Student: The target is DoxX from Bacillus, possibly just one domain: MNYKEKEFTLDLKEKIINIEQKLRNVSVQLLQKYAPLFVKKDMELFIELEKSKKDTFEIGYKSSILLAVTDAQGDMIDFYTIPIWECNRHFFGLPVSINLPGSKVMGELIDESEKDIQIELREHLEEFLELPD

The starting binder is an antibody Fv, numbered sequentially along each chain: VH: EVQLQESGPSLVKPSQTLSLTCSVTGDSITSGFWSWIRKFPGNKLEYMGYISGGGNTYYHPSLKSRISITRDTSKNQYYLQLNSVTTEDTATYYCARLPLHYWGQGTSVTVSS VL: DIVLTQSPATLSVTPGDSVSLSCRASQSVGSILHWYQQKSHESPRLLIKYASYRQSGIPSRFSGSGSGTDFTLSINSVETEDFGMYFCQQRAINPTTFGGGTKLEIK

Folding the sequences together gives this model.
């Protein structure tokens, strides 16, 4: 779902924060359920909600769910991210880091529900662990 | 075997930037999660943040406006910058690899005029 | 932030005693709680991960238990090299946090 800067209202900000909080809760629940299964296989599981900045509408803000698996020494085995909200400046539809004349601030919000994301993450984890249905 | 070693100044003046280096041997910093932790006087530990092998960063929310964690993969080093320090930033600073079973020796930093 | 409260703050014992150190979380952290030892002038040493999994190389006299909000580190028959600080850490919910520590000292 894409948004223009004039659509950056308090209602949209509250919607984004609510989605981020719900997905943070999903991440915590999945981590608590699956982390013990990974440690039994001599691996470490990381599931975290990351935010790059404090203000949801700050240019360059990105929030995402990070899922990572490492071995016992901390070497990366698997890395998976799901973007939630990203606020960037665009010039002719391409993201740019500088304020060019004619550029526009745009936002992109995840379309999937919290339940869909929970199912996606759970299936990824169970496939990695090779668990039966 | 992974080994980590902190280096940098032991004394920094208030309002300046604290800059520390972690030198890593025994594995590449392009894989895993590479952290900074500090211990204040009185034995309180604070997790400051990490940089991942892919370059993603996480920062403790209370530090987010002042902290930067960067790396140089060609030197197998990662770095801490903490801006606008005060005497409250006086601590022993550790670098460590998640899940925190490999730690450096720690480096003591005093913030004082 | 999740507050981890360790008790007692100081524990004075004679070598050979068995002791238990408490860590209580302000919210559930499931089993994602780790224990560290730190001796004077040393870096922290991981003892127990995920509440009950002993790190490789850690003596069997160390054990951990608990889930949710209440966690215990047990040392069966304390040895002289065990004196120092003990910290718990949760990694379930960012920001990851540490407890205030328990000092284990000789009586």

How does it sit?

Tutor: The structures and binding changes here are computational predictions, not observations. Heavy F33 lies on a hydrophobic patch that includes target strand residues F46, L66 and A68, with heavy L98 and light R91 also against F46. Heavy R97 grips the target's Q73–D75 loop, and heavy Y50 hydrogen-bonds to target E48 and E50. The light chain covers the target's helical stretch from V28 to V39, while light K49 forms a salt bridge with target E44.

Student: I need a binder at least as good as this. Does heavy R97→F clear that bar?

Tutor: No, it is predicted to fall far short. This CDR-H3 arginine pairs with target D75 and hydrogen-bonds to the backbone of Q73 and G74. The mutant has no reliable pose, so the cause is uncertain, but a rigid ring may fit poorly against that loop.

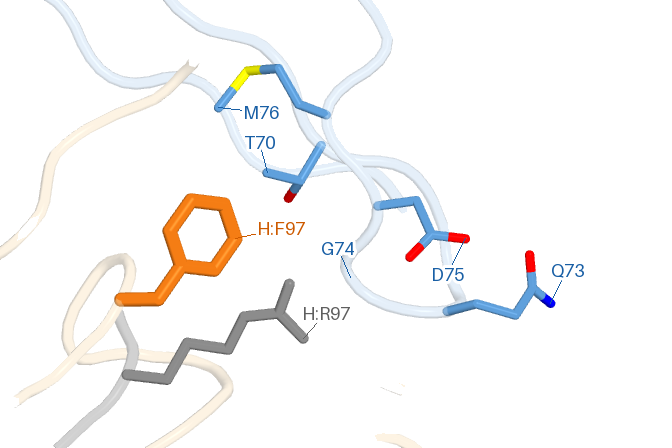
Heavy R97→F by target Q73–M76, with the old side chain gray, the new orange and the target blue. Dashes in these pictures mark polar contacts in a single prediction; a bond that most other predictions lack is treated as absent in the text.

Student: Does heavy G32→L weaken the hold on the target?

Tutor: Yes, the predicted hold is much weaker. This CDR-H1 glycine only grazes target G74 and M76, and the mutant cannot be placed with confidence. Leucine may lack room, or the loop may need glycine's flexibility. We keep the starting design.

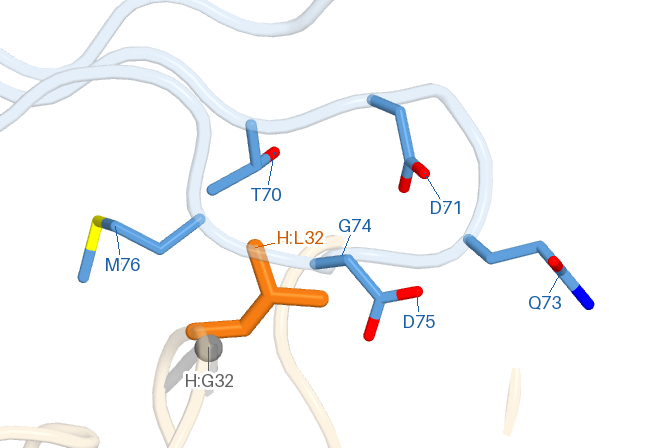
Heavy G32→L, overlaid on the earlier pose, near target G74 and M76.

Student: What is the net effect of heavy S52→N?

Tutor: A predicted gain in binding. The CDR-H2 serine makes no lasting contact, whereas asparagine's longer amide hydrogen-bonds to target E50, which probably explains the gain. Light A92 also meets target Q32, though heavy Y50 loses its bond to target E48 and heavy K64 leaves target K53. This becomes the working design.

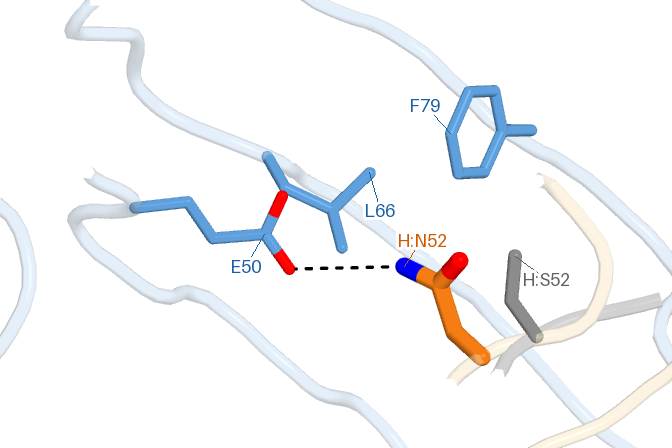
Heavy S52→N with target E50, L66 and F79.

Student: Would light Y53→F leave binding unaffected?

Tutor: Yes, essentially, by prediction. Both rings rest on target V39 and K40 from CDR-L2, so the hydroxyl seems dispensable. We keep tyrosine.

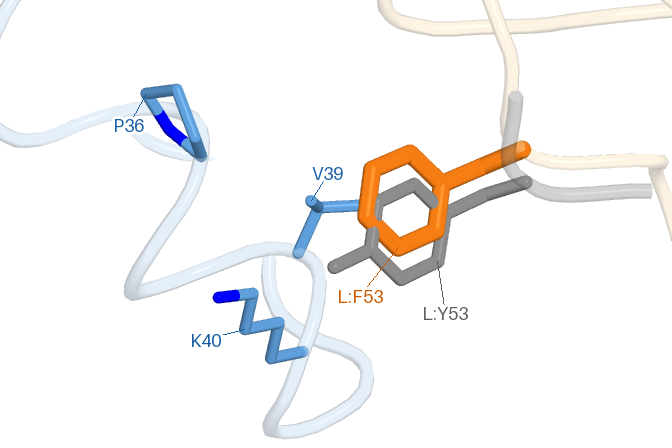
Light Y53→F with target P36, V39 and K40.

Student: Does light N94→Y measure up to the working design?

Tutor: Yes, it is predicted to match it. The CDR-L3 asparagine hydrogen-bonds to target E48 and, through its backbone, to R24. Tyrosine gives up both bonds but lies against R24, while heavy Y50 gains packing on target E50. The exchange appears even, and asparagine stays.

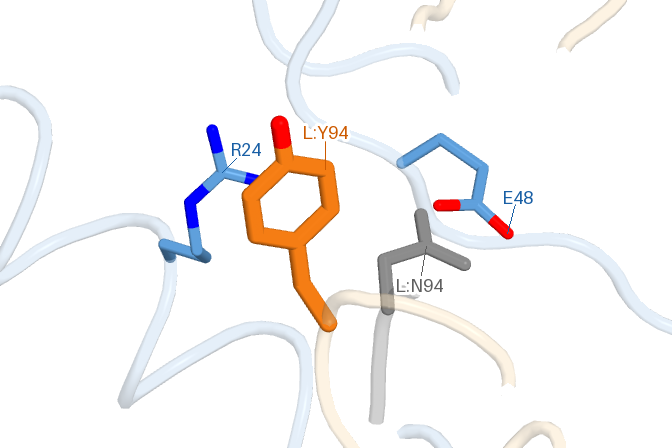
Light N94→Y with target R24 and E48.

Student: Does light A92→L loosen the hold?

Tutor: No, the modelled hold becomes firmer. Alanine in CDR-L3 touches only target Q32, while leucine also reaches V28 and L31. Covering these hydrophobic helix residues likely outweighs light I32 losing its contact with L31. Leucine joins the working design.

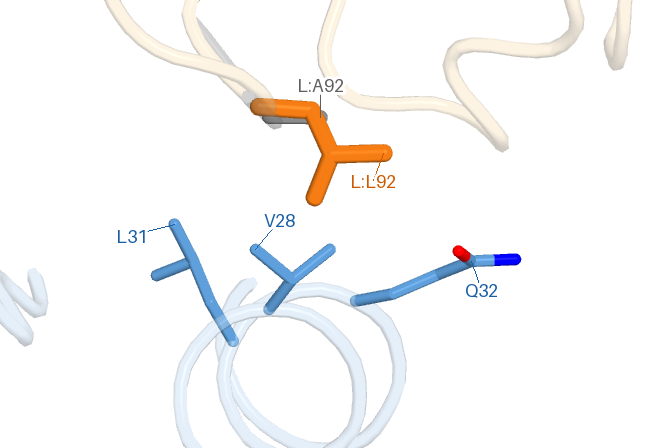
Light A92→L with target V28, L31 and Q32.

Student: What is the net effect of light L92→V?

Tutor: A predicted loss. Valine keeps only target Q32. Light I32 regains target L31 and light I93 meets target R24, but heavy Y50 comes off target E48. Valine, like alanine, seems too short to span the helix surface, so leucine stays.

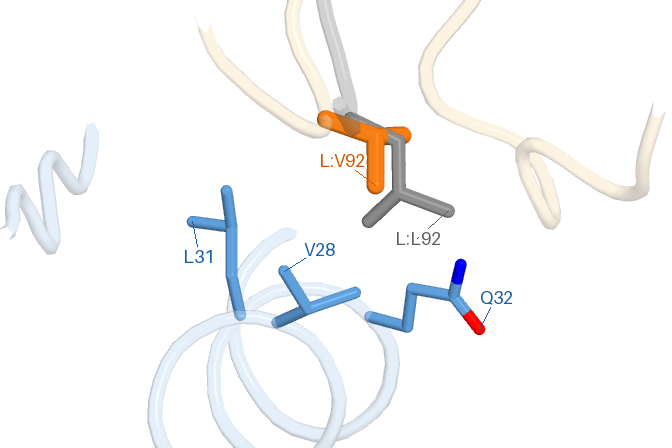
Light L92→V with target V28, L31 and Q32.

Student: Is it true that light Y53→V leaves binding unaffected?

Tutor: Yes, the prediction barely moves. Valine retains target V39 and loses K40, suggesting that neither the ring nor the K40 contact adds much. The working design stands.

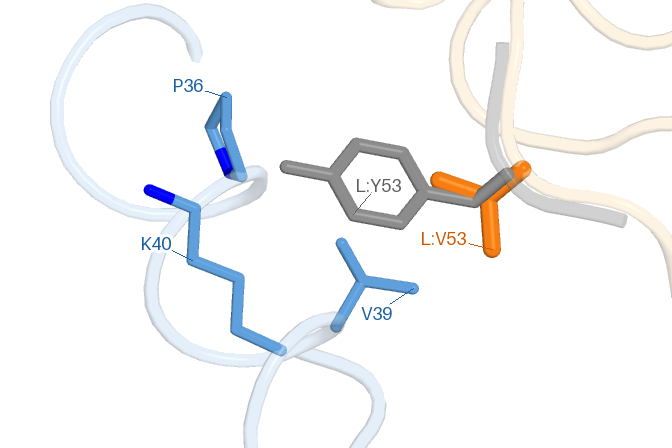
Light Y53→V with target P36, V39 and K40.

Student: Is heavy Y102→K at least as good as the working design?

Tutor: Yes, it is predicted to be level. The CDR-H3 tyrosine leans on target Q73, and lysine finds no stable partner. That contact apparently matters little, but with nothing gained we keep tyrosine.

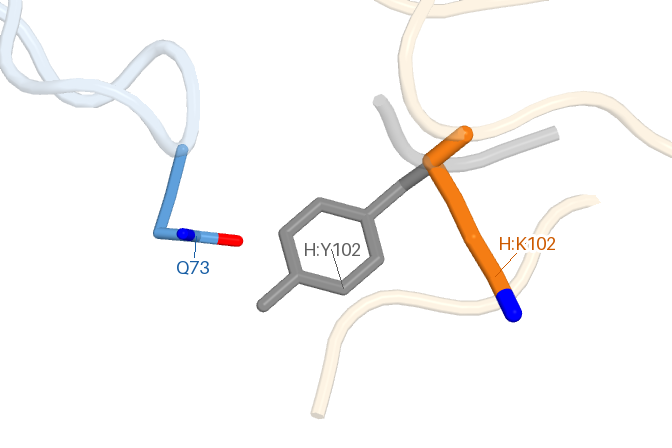
Heavy Y102→K with target Q73.

Student: Does light I93→T reduce the hold?

Tutor: No, the expected hold is unchanged. In the working design this CDR-L3 isoleucine just brushes target V28. Threonine, also branched but smaller and more polar, sits against V28 without evident benefit. Isoleucine remains.

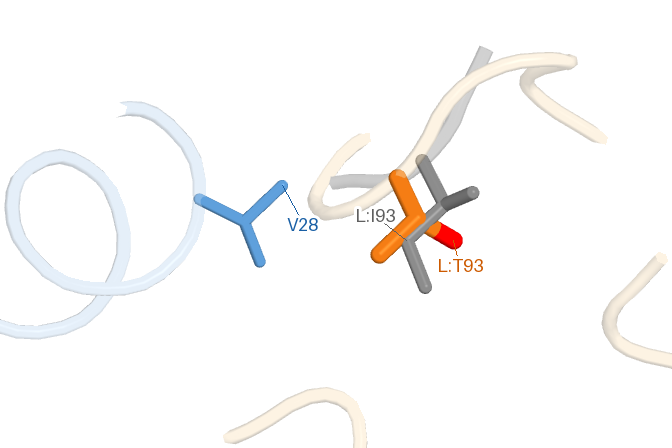
Light I93→T with target V28.

Student: What does heavy G53→F do to binding overall?

Tutor: It gives a predicted gain. Glycine in CDR-H2 has no persistent contact, while phenylalanine settles against target L66, M76 and F79. Burying these nonpolar side chains is the likely benefit, and heavy S31 also gains a hydrogen bond to target D75. We carry this substitution forward.

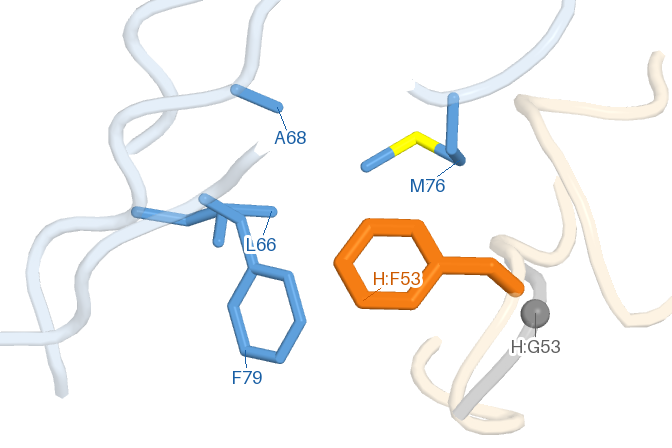
Heavy G53→F with target L66, A68, M76 and F79.

Student: Would heavy Y102→F leave binding as it is?

Tutor: Yes, essentially, in the model. Phenylalanine rests on target Q73 as tyrosine does. Together with the lysine mutant, this suggests a tolerant position. Tyrosine stays.

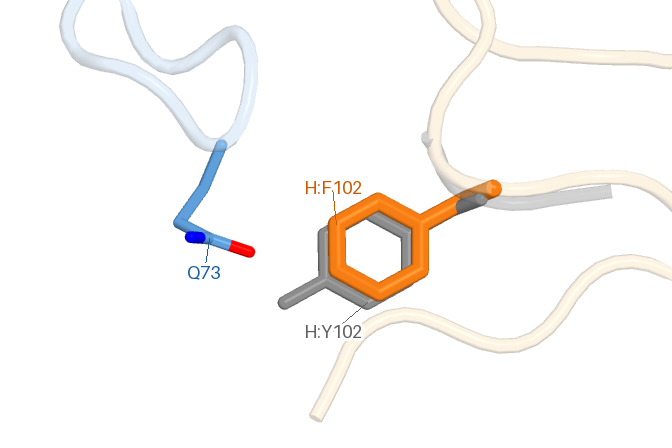
Heavy Y102→F with target Q73.

Student: Does light Y53→L meet the working design's standard?

Tutor: Yes, it is computed to match it. Leucine keeps target V39 and drops K40, while light I32 picks up target L31. Every residue tried here covers V39, which may be all this position needs to do. We keep tyrosine.

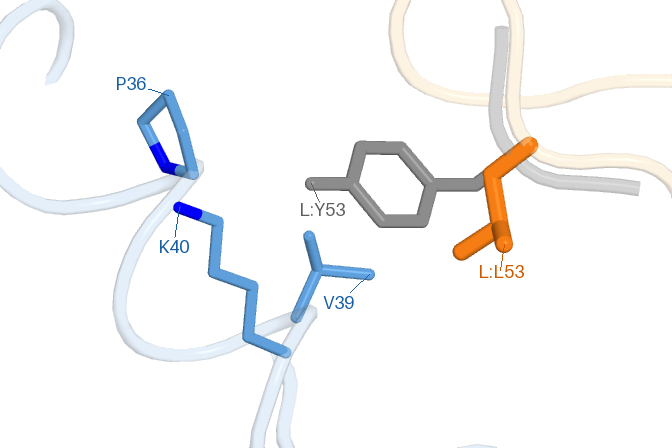
Light Y53→L with target P36, V39 and K40.

Student: Does heavy D27→N weaken the hold?

Tutor: No, the predicted hold is about the same. The CDR-H1 aspartate lies near target D75, a like charge, and neutral asparagine hydrogen-bonds to it instead. That looks favorable, so the contacts do not explain the flat result. Aspartate stays.

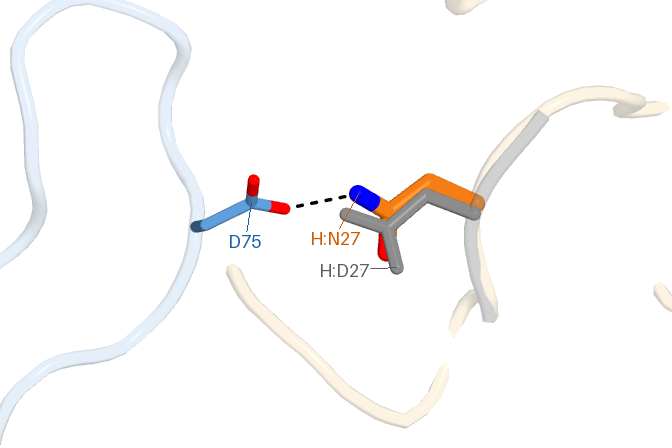
Heavy D27→N with target D75.

Student: What is the net effect of heavy F53→L?

Tutor: A net loss in predicted binding. Leucine keeps target M76 and F79 but misses L66. Heavy F33 also trades target F46 for M76, and light N94 gains a backbone hydrogen bond to target R24. The larger, flat ring probably fills the patch better, so we retain phenylalanine.

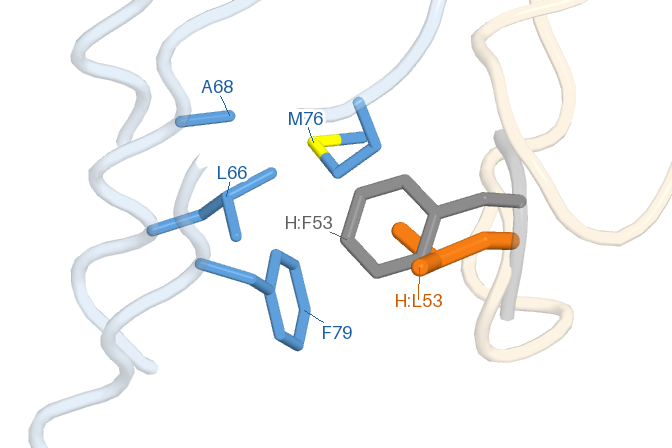
Heavy F53→L with target L66, A68, M76 and F79.

Student: Is it true that light Y50→T leaves binding unaffected?

Tutor: Yes, by prediction it is essentially unaffected. The CDR-L2 tyrosine contacts target A35, V39 and E44, and hydrogen-bonds to E44. Threonine touches just P36 and V39. The contacts do not show why this costs so little. Tyrosine remains.

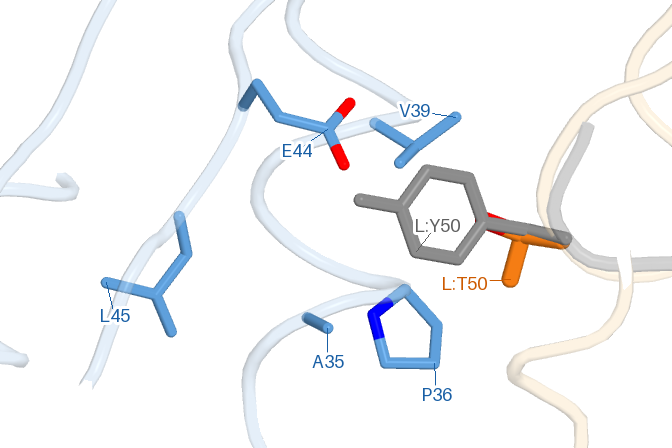
Light Y50→T with target A35, P36, V39, E44 and L45.

Student: Does heavy R97→L hold its own against the working design?

Tutor: Yes, it is predicted to match it. Leucine keeps contact with target G74 but loses the D75 salt bridge and the bonds to the loop's backbone. Heavy S31 also loses its bond to target D75, while light N94 gains a backbone bond to target R24.

So the charge is not essential here. The phenylalanine mutant may have suffered from its shape, although it was made in the starting design, and the later substitutions could be cushioning this one. Arginine stays.

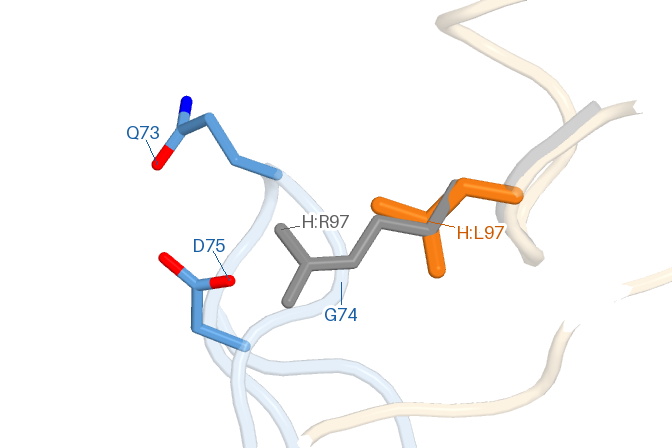
Heavy R97→L with target Q73, G74 and D75.

Student: Which design is best overall?

Tutor: The one carrying heavy S52→N/G53→F and light A92→L. It has a confidently modelled interface and is predicted to bind far better than the start: VH: EVQLQESGPSLVKPSQTLSLTCSVTGDSITSGFWSWIRKFPGNKLEYMGYINFGGNTYYHPSLKSRISITRDTSKNQYYLQLNSVTTEDTATYYCARLPLHYWGQGTSVTVSS VL: DIVLTQSPATLSVTPGDSVSLSCRASQSVGSILHWYQQKSHESPRLLIKYASYRQSGIPSRFSGSGSGTDFTLSINSVETEDFGMYFCQQRLINPTTFGGGTKLEIK

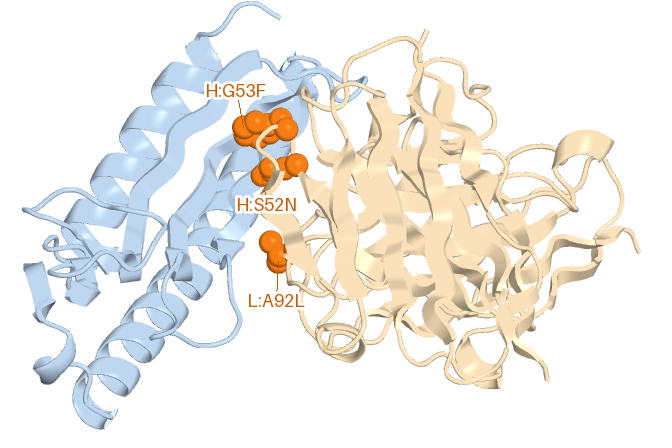
The final complex, with the target pale blue, the binder pale orange and the changed side chains as orange spheres.

Student: What does this target want from a binder?

Tutor: The predictions favor covering two hydrophobic surfaces with side chains large enough to span them. At heavy 53, phenylalanine reaches target L66, M76 and F79, and does better than leucine or glycine. At light 92, leucine covers target V28, L31 and Q32, and does better than valine or alanine. Between these contacts, heavy F33, heavy L98 and light R91 lie on target F46, though none of them is varied here.

On the polar side, the predictions favor asparagine at heavy 52, donating a hydrogen bond to target E50. Other polar changes, at heavy 27 and light 94, make little difference, and heavy 102 and light 50, 53 and 93 tolerate the substitutions tried.

The clearest things to avoid lie beside the target's Q73–M76 loop. There the predictions favor keeping glycine at heavy 32 and avoiding phenylalanine at heavy 97, where arginine or, in the final design, leucine serves.